# Shaping a minibinder against a Gardnerella helix-turn-helix protein

Our target was a helix-turn-helix domain-containing protein from Gardnerella, possibly just one domain of it.

Target sequence: MVTITAETVANNVKYALEESGLTLSETAEKTGIPRTTLTRRLKSANTSPFDVSELLRLSKVTKYSIEDFFKHKQAAIAGKEKSQP

The site combined helical residues, including V52, L56, I66 and F70, with loop residues such as T3, T5, N46 and D51. A 93-residue minibinder faced it mainly through binder helices 1 and 4.

Starting binder: SRRAARAVRRFARRHFRQLIRVLRRRGLRRQVRYVERALARFEAGSPRRSARRLHRRLERRIKTATGADKEALRLLLTVVLMIQAFILRLAAQ

Here is the predicted structure of the unmutated complex.
Amino acid sequence: MVTITAETVANNVKYALEESGLTLSETAEKTGIPRTTLTRRLKSANTSPFDVSELLRLSKVTKYSIEDFFKHKQAAIAGKEKSQP
Amino acid sequence: SRRAARAVRRFARRHFRQLIRVLRRRGLRRQVRYVERALARFEAGSPRRSARRLHRRLERRIKTATGADKEALRLLLTVVLMIQAFILRLAAQ
């Protein structure tokens, strides 16, 4: 059983938006999440965590599933490309 | 503590209800009933234990679920993960 913090979720969302080429303004427009709310979720996740409706909307505008937002950091993935072609 | 448990239950109820609204809007009545029963069971027990038990059950059920059932179970697992993160946050204070 793996425990994930709200900060980790916010960091995964941030990476998903970056990988999808979305700015915060574009994200707010496409998801209906106000930009100020989105900024607060990303900056202060422990006191202002994303809710399930927001995570669902964010998954729909990225290539990531909602479950991907709850995975551990991907540091091992960045290094794993060398070990198994 | 008793205050922490009350805070966790309030947090959980808010997010379960939000999920129920999402599923109702999609016309997924069977899935709404499942989530409503899951909330009732959650509120009947201790938050930590209830969240852990539901987490394990959802992991098993998602493996064989399809379609709208799988989507609803994945969303409920998301709510459970949010609750567990909240519990961890309160324990760190």
């Amino acid at each position: 059983m793996v425990t994930i913090t709200a900060e980790t979720v916010a960091n995964n969302v941030k990476y998903a938006l970056e990988e999808s080429g979305l700015t915060l303004s574009e994200t707010a427009e496409k998801t209906g999440i106000p930009r100020t709310t989105l900024t607060r979720r990303l900056k202060s996740a422990n006191t202002s965590p994303f809710d399930v409706s927001e995570l669902l909307r964010l998954s729909k505008v990225t290539k990531y599933s909602i479950e991907d937002f709850f995975k551990h950091k991907q540091a091992a993935i960045a290094g794993k490309e060398k070990s198994q072609p | 503590s008793r205050r922490a448990a009350r805070a966790v239950r309030r947090f959980a109820r808010r997010h379960f209800r939000q999920l129920i609204r999402v599923l109702r809007r999609r016309g997924l009545r069977r899935q709404v009933r499942y989530v409503e029963r899951a909330l009732a069971r959650f509120e009947a027990g201790s938050p930590r234990r209830s969240a852990r038990r539901l987490h394990r059950r959802l992991e098993r059920r998602i493996k064989t679920a399809t379609g709208a059932d799988k989507e609803a179970l994945r969303l409920l697992l998301t709510v459970v993960l949010m609750i567990q993160a909240f519990i961890l946050r309160l324990a760190a204070q």

All the structures and binding effects here came from computation, not measurement. Each design made substitutions in the best binder so far, which we will call the incumbent.

## 1. R26E

Assuming the binder acquired R26E, the complex was predicted to be less stable. On binder helix 1, R26 sat close to the target's K60, positive against positive. Glutamate could in principle have turned repulsion into attraction, but the variant had no reliable pose, and the contacts did not explain why.

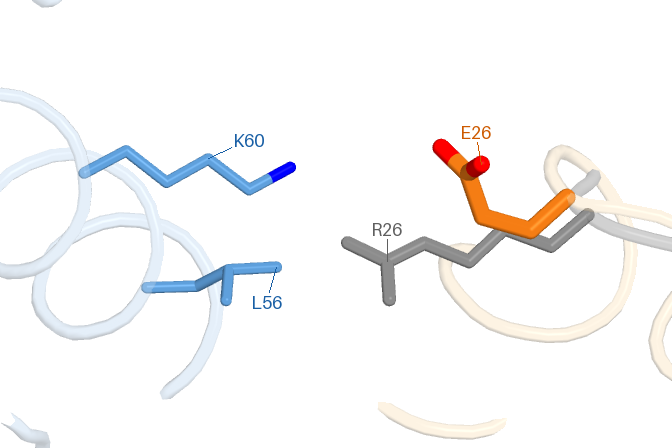
R26E near target L56 and K60, with the old side chain gray, the new one orange and target residues blue. The close-ups each come from a single predicted structure, whose polar contacts are dashed; only those that persist from model to model count as bonds in the text.

## 2. L75I and L81Y

With L75I and L81Y, the binder was predicted to grip the target worse. On helix 4, L75 had rested against target V52, and L81 against target F70. Afterwards, the binder's placement was uncertain. Either isoleucine's branching near the backbone or tyrosine's bulk could have disturbed the fit.

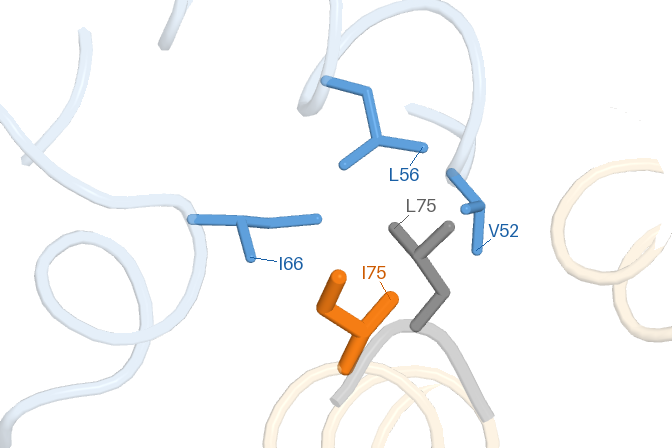
L75I with target V52, L56 and I66.

## 3. L81A

Introducing L81A decreased the predicted affinity and left no dependable pose. Alanine is much shorter than leucine, so it probably gave up the nonpolar contact with target F70.

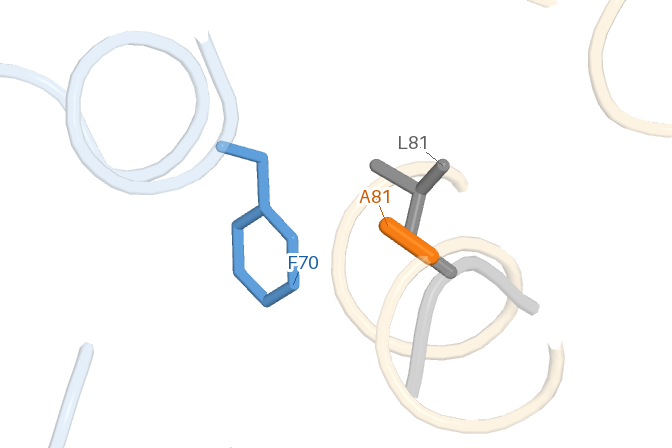
L81A beside target F70.

## 4. T78I and V79I

For the T78I and V79I variant, computed binding was about on par with the incumbent's. Binder T78 had touched target V52, I66 and F70; isoleucine kept I66 and F70 but traded V52 for E67. Binder position 79 stayed against V52. This helix 4 pair apparently had room for slightly larger aliphatic groups, without a net benefit.

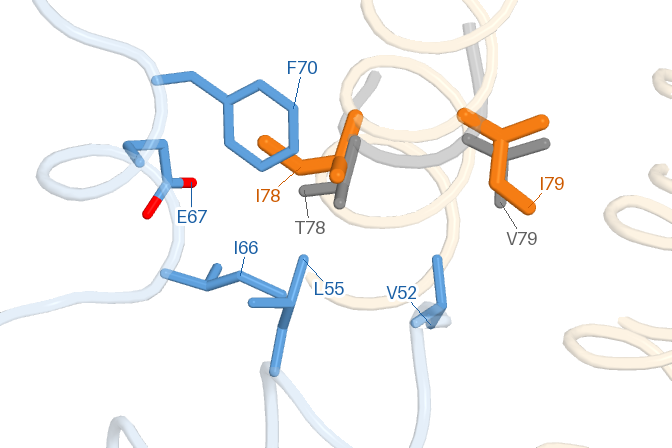
T78I and V79I with target V52, L55, I66, E67 and F70.

## 5. L88A

In the L88A variant, modelled recognition of the target was essentially intact. Farther along helix 4, leucine had leaned on target T3, which alanine only grazed. That loop contact seemed to contribute little, and the incumbent stayed.

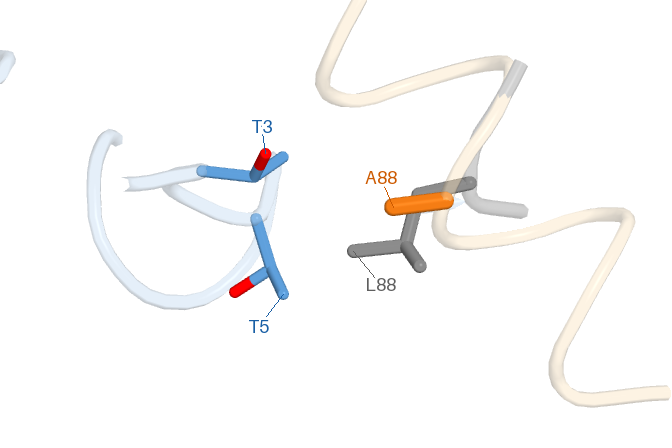
L88A near target T3 and T5.

## 6. Q18Y

Versus the incumbent, Q18Y was predicted to bind worse. On helix 1, Q18 had nestled against target D51, V52 and S53, whereas the tyrosine variant found no convincing pose. A rigid ring may have fitted poorly where a slender, flexible amide had been.

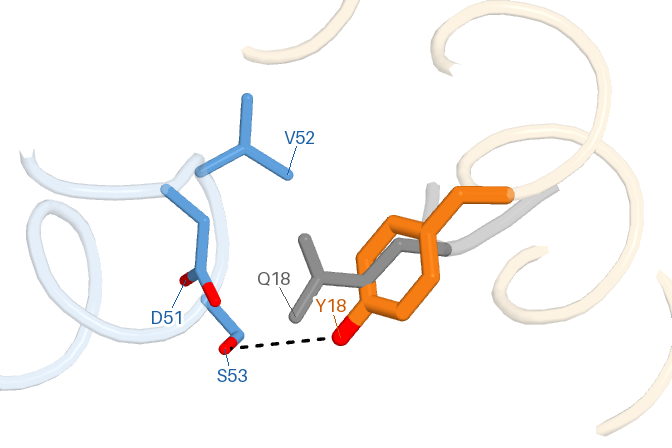
Q18Y with target D51, V52 and S53.

## 7. R26D

Once the binder acquired R26D, its modelled complex was less stable. Aspartate offered a shorter acid in place of the arginine near target K60, but it too left the pose unresolved. Opposite charge was evidently not enough.

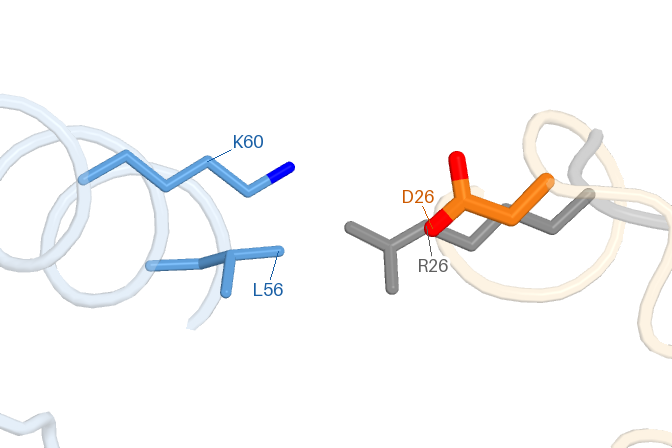
R26D near target L56 and K60.

## 8. V79G

With V79G, the predicted grip was worse, and the binder could not be placed reliably. Glycine removed the side chain that had met target V52. It also tends to loosen helices, so both packing and helix 4 itself may have suffered.

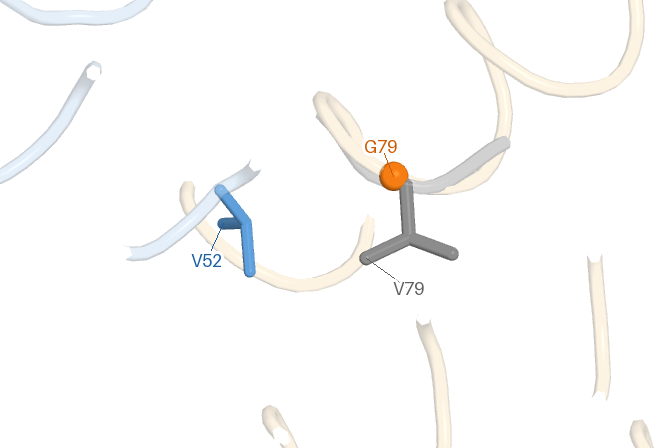
V79G near target V52, with the variant laid onto the earlier design's pose.

## 9. R26N

Introducing R26N lowered the computed affinity, again without a trustworthy pose. A neutral amide had now fared like both acids, although all removed the like charge near target K60. Perhaps arginine's length or helix preference mattered, but its contacts gave no answer.

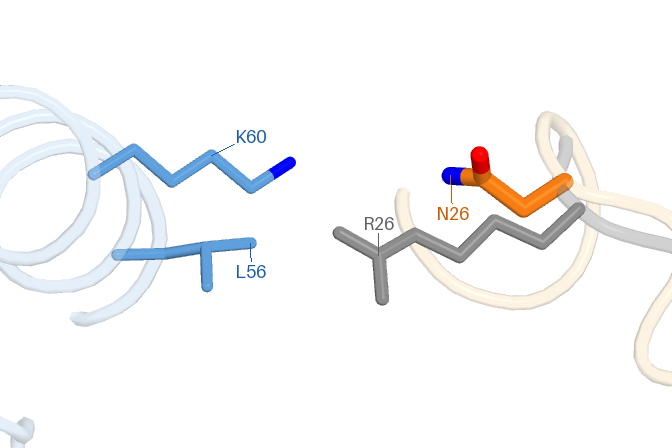
R26N near target L56 and K60.

## 10. H15N

For H15N, predicted binding was far stronger than the incumbent's. On helix 1, histidine had rested against target D51. Asparagine kept that contact, reached target V52 and hydrogen-bonded to its backbone.

The neighbours changed too. Binder Q18 gained hydrogen bonds to the backbone of target V52 and S53, and binder R14 formed a salt bridge with D51, while binder T78 lost touch with V52. The compact amide plausibly let helix 1 settle where it could satisfy the target's backbone polar groups. H15N was carried forward.

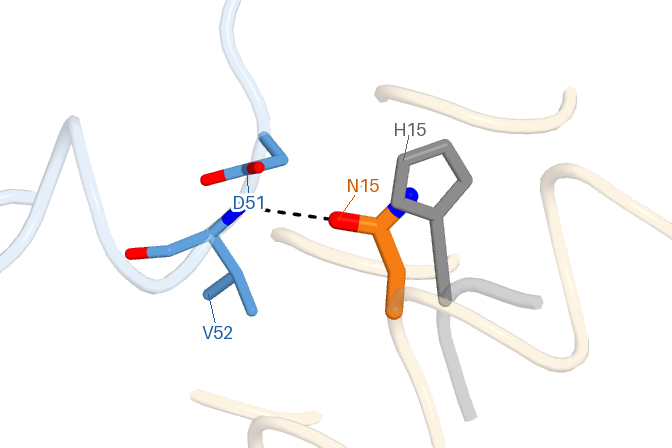
H15N with target D51 and V52.

## 11. T78V and V79W

In the variant with T78V and V79W, modelled recognition was far poorer. Binder T78 had contacted target I66 and F70, and V79 had contacted V52; now no credible pose emerged. Valine is about threonine's size, so crowding by tryptophan was the likelier cause, though this design could not separate them.

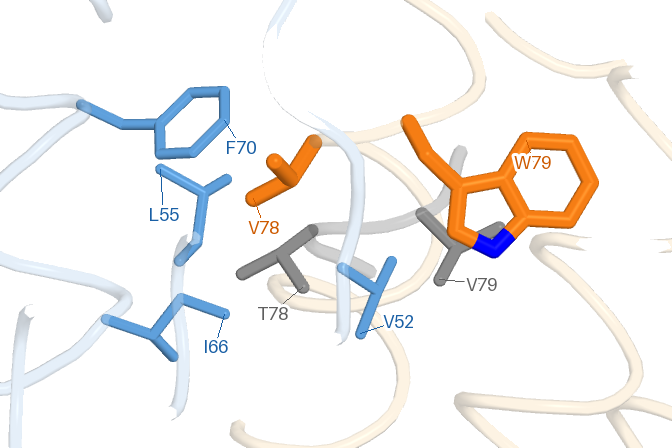
T78V and V79W with target V52, L55, I66 and F70.

## 12. R89Y

Versus the incumbent, R89Y was predicted to bind better. Near the end of helix 4, arginine had touched target N46, and tyrosine covered both N46 and T47. Its flat ring probably gave this loop a broader surface to rest on. R89Y joined H15N in the incumbent.

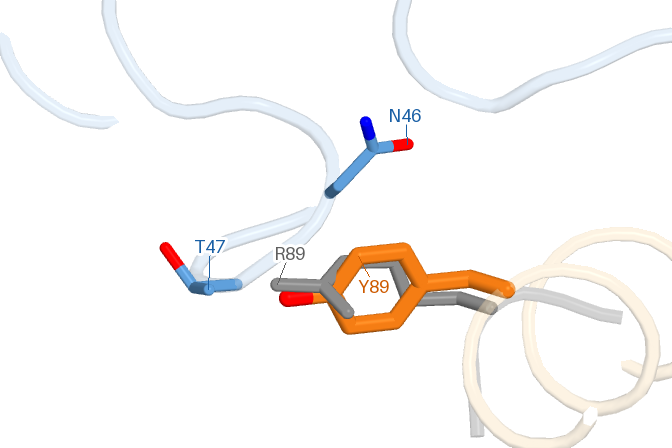
R89Y beside target N46 and T47.

## 13. Q18M and Y89W

Assuming the binder acquired Q18M and Y89W, the complex was expected to be far less stable. Tryptophan kept tyrosine's contacts with target N46 and T47. Methionine, however, merely touched target D51, giving up glutamine's hydrogen bonds to D51 and the S53 backbone. Binder N15 also lost its packing against target V52, and binder M82 against target L55. The missing amide was the natural suspect.

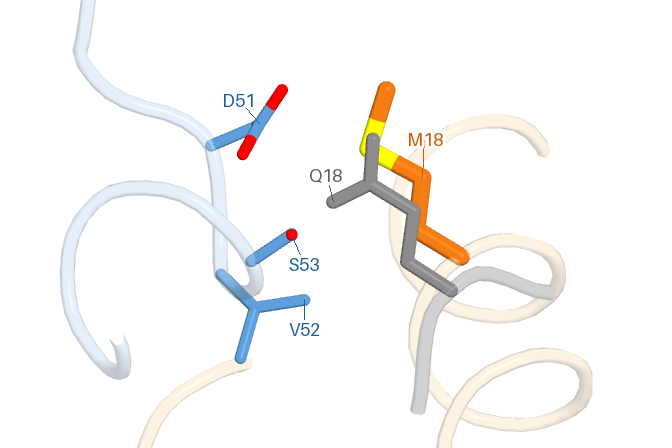
Q18M with target D51, V52 and S53.

## 14. A7E and Y89W

With A7E and Y89W, the predicted grip was about the same, and neither was kept. Position 7, on binder helix 1, made no lasting target contact as either residue, while tryptophan again lay against N46 and T47. Unless the two effects cancelled, tryptophan was tolerated, which pointed further toward Q18M in the previous design.

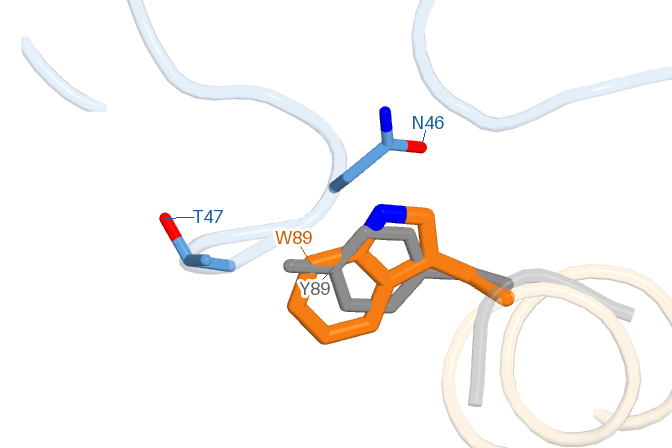
Y89W beside target N46 and T47.

## 15. V22L and Q84N

Introducing V22L and Q84N sharply decreased the predicted affinity. On helix 1, V22 had sat against target L56, which leucine only skimmed despite being larger. On helix 4, position 84 exchanged a faint contact with target T3 for one with M1. These small shifts did not readily explain so large a drop, or identify its source.

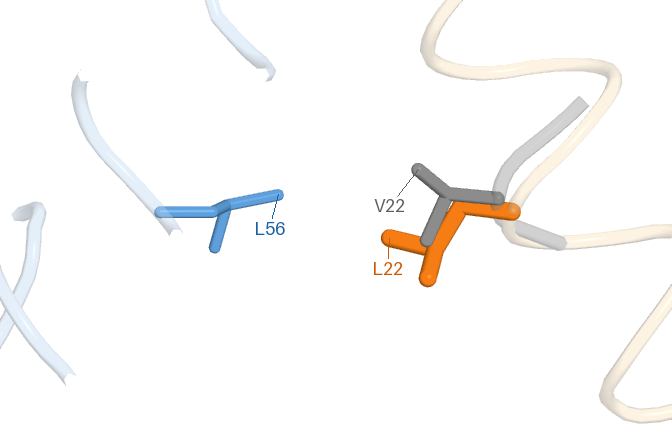
V22L near target L56.

## 16. T78V and Q84E

For T78V with Q84E, computed binding was stronger than the incumbent's. Valine kept threonine's contacts with target I66 and F70, replacing a hydroxyl with a methyl group that plausibly suited those nonpolar partners. Glutamate made no persistent target contact where glutamine had brushed T3, and binder L75 lost contact with I66. Neither substitution could be credited alone, and both were carried forward.

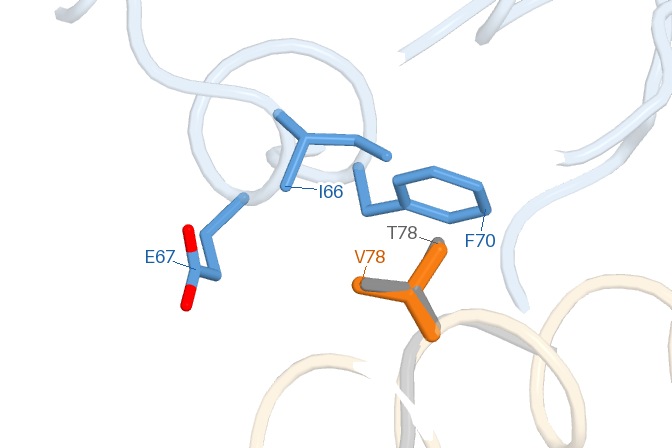
T78V with target I66, E67 and F70.

## 17. V22T

In the V22T variant, predicted recognition was largely intact, and the incumbent stayed. Threonine, similar to valine in shape but more polar, only grazed target L56. Loosening that contact therefore seemed affordable, and was unlikely by itself to explain design 15.

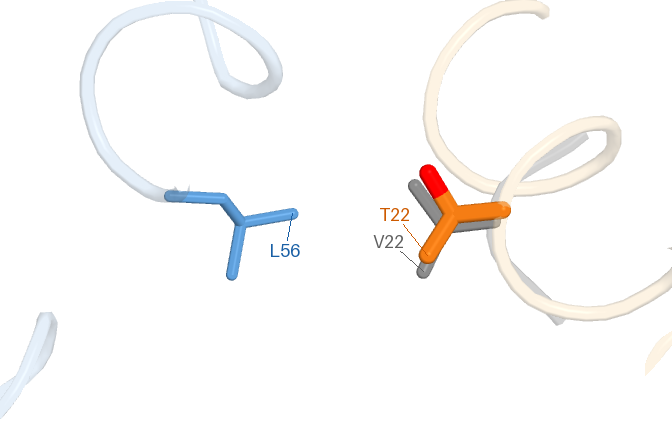
V22T near target L56.

## 18. R17L

Versus the incumbent, R17L was predicted to bind about equally well. Neither arginine nor leucine at this helix 1 position engaged the target steadily, which probably made the lost charge unimportant. It was not retained.

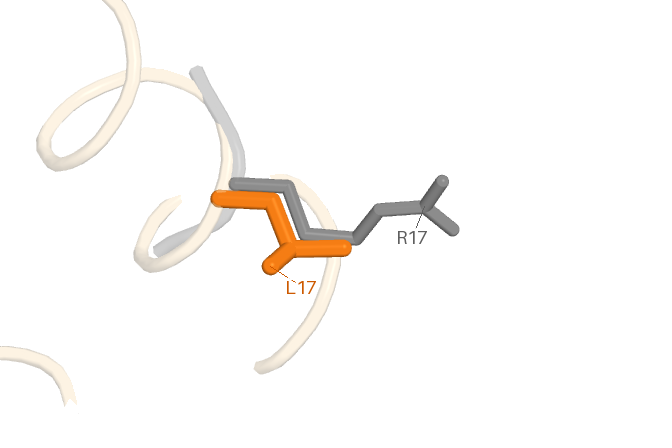
R17L, with no target residue close enough to be drawn.

## What the target asked of a binder

The best binder came from design 16 and carried H15N, T78V, Q84E and R89Y. Its interface was modelled with confidence, and its predicted binding was far better than at the start.

Final binder: SRRAARAVRRFARRNFRQLIRVLRRRGLRRQVRYVERALARFEAGSPRRSARRLHRRLERRIKTATGADKEALRLLLVVVLMIEAFILYLAAQ

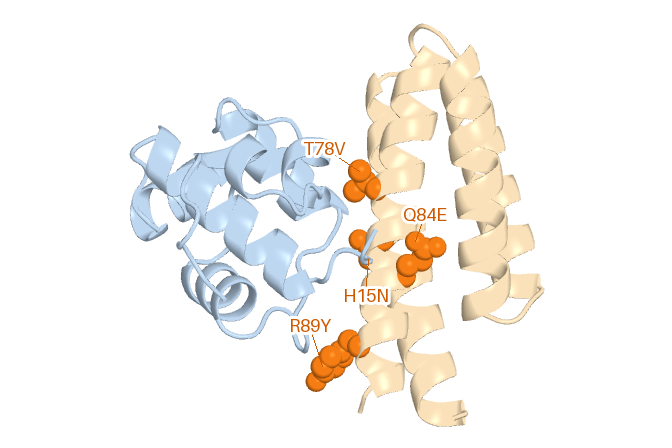
The whole final complex, with the target pale blue, the binder pale orange and side chains that differ from the start as orange spheres.

On binder helix 1, the predictions favored amides at 15 and 18. Both hydrogen-bonded to the backbone of target V52, and Q18 also to D51 and the S53 backbone. Beside them, binder F11 rested on target P49 and binder V22 on target L56.

On helix 4, they favored moderately sized nonpolar side chains: V78 against target I66 and F70, V79 against V52, and L81 against F70. Binder M82, never varied, spanned target D51, V52, L55 and F70. An aromatic ring at 89 suited the target's N46 and T47, while binder positions 17 and 88 appeared forgiving.

The predictions argued against tyrosine or methionine at 18, glycine at 79 and alanine at 81. Tryptophan at 79 and the pairs L75I with L81Y and V22L with Q84N also fared poorly, though individual blame remained uncertain. Finally, they favored keeping R26 over an acid or asparagine, despite the like charge of target K60 nearby.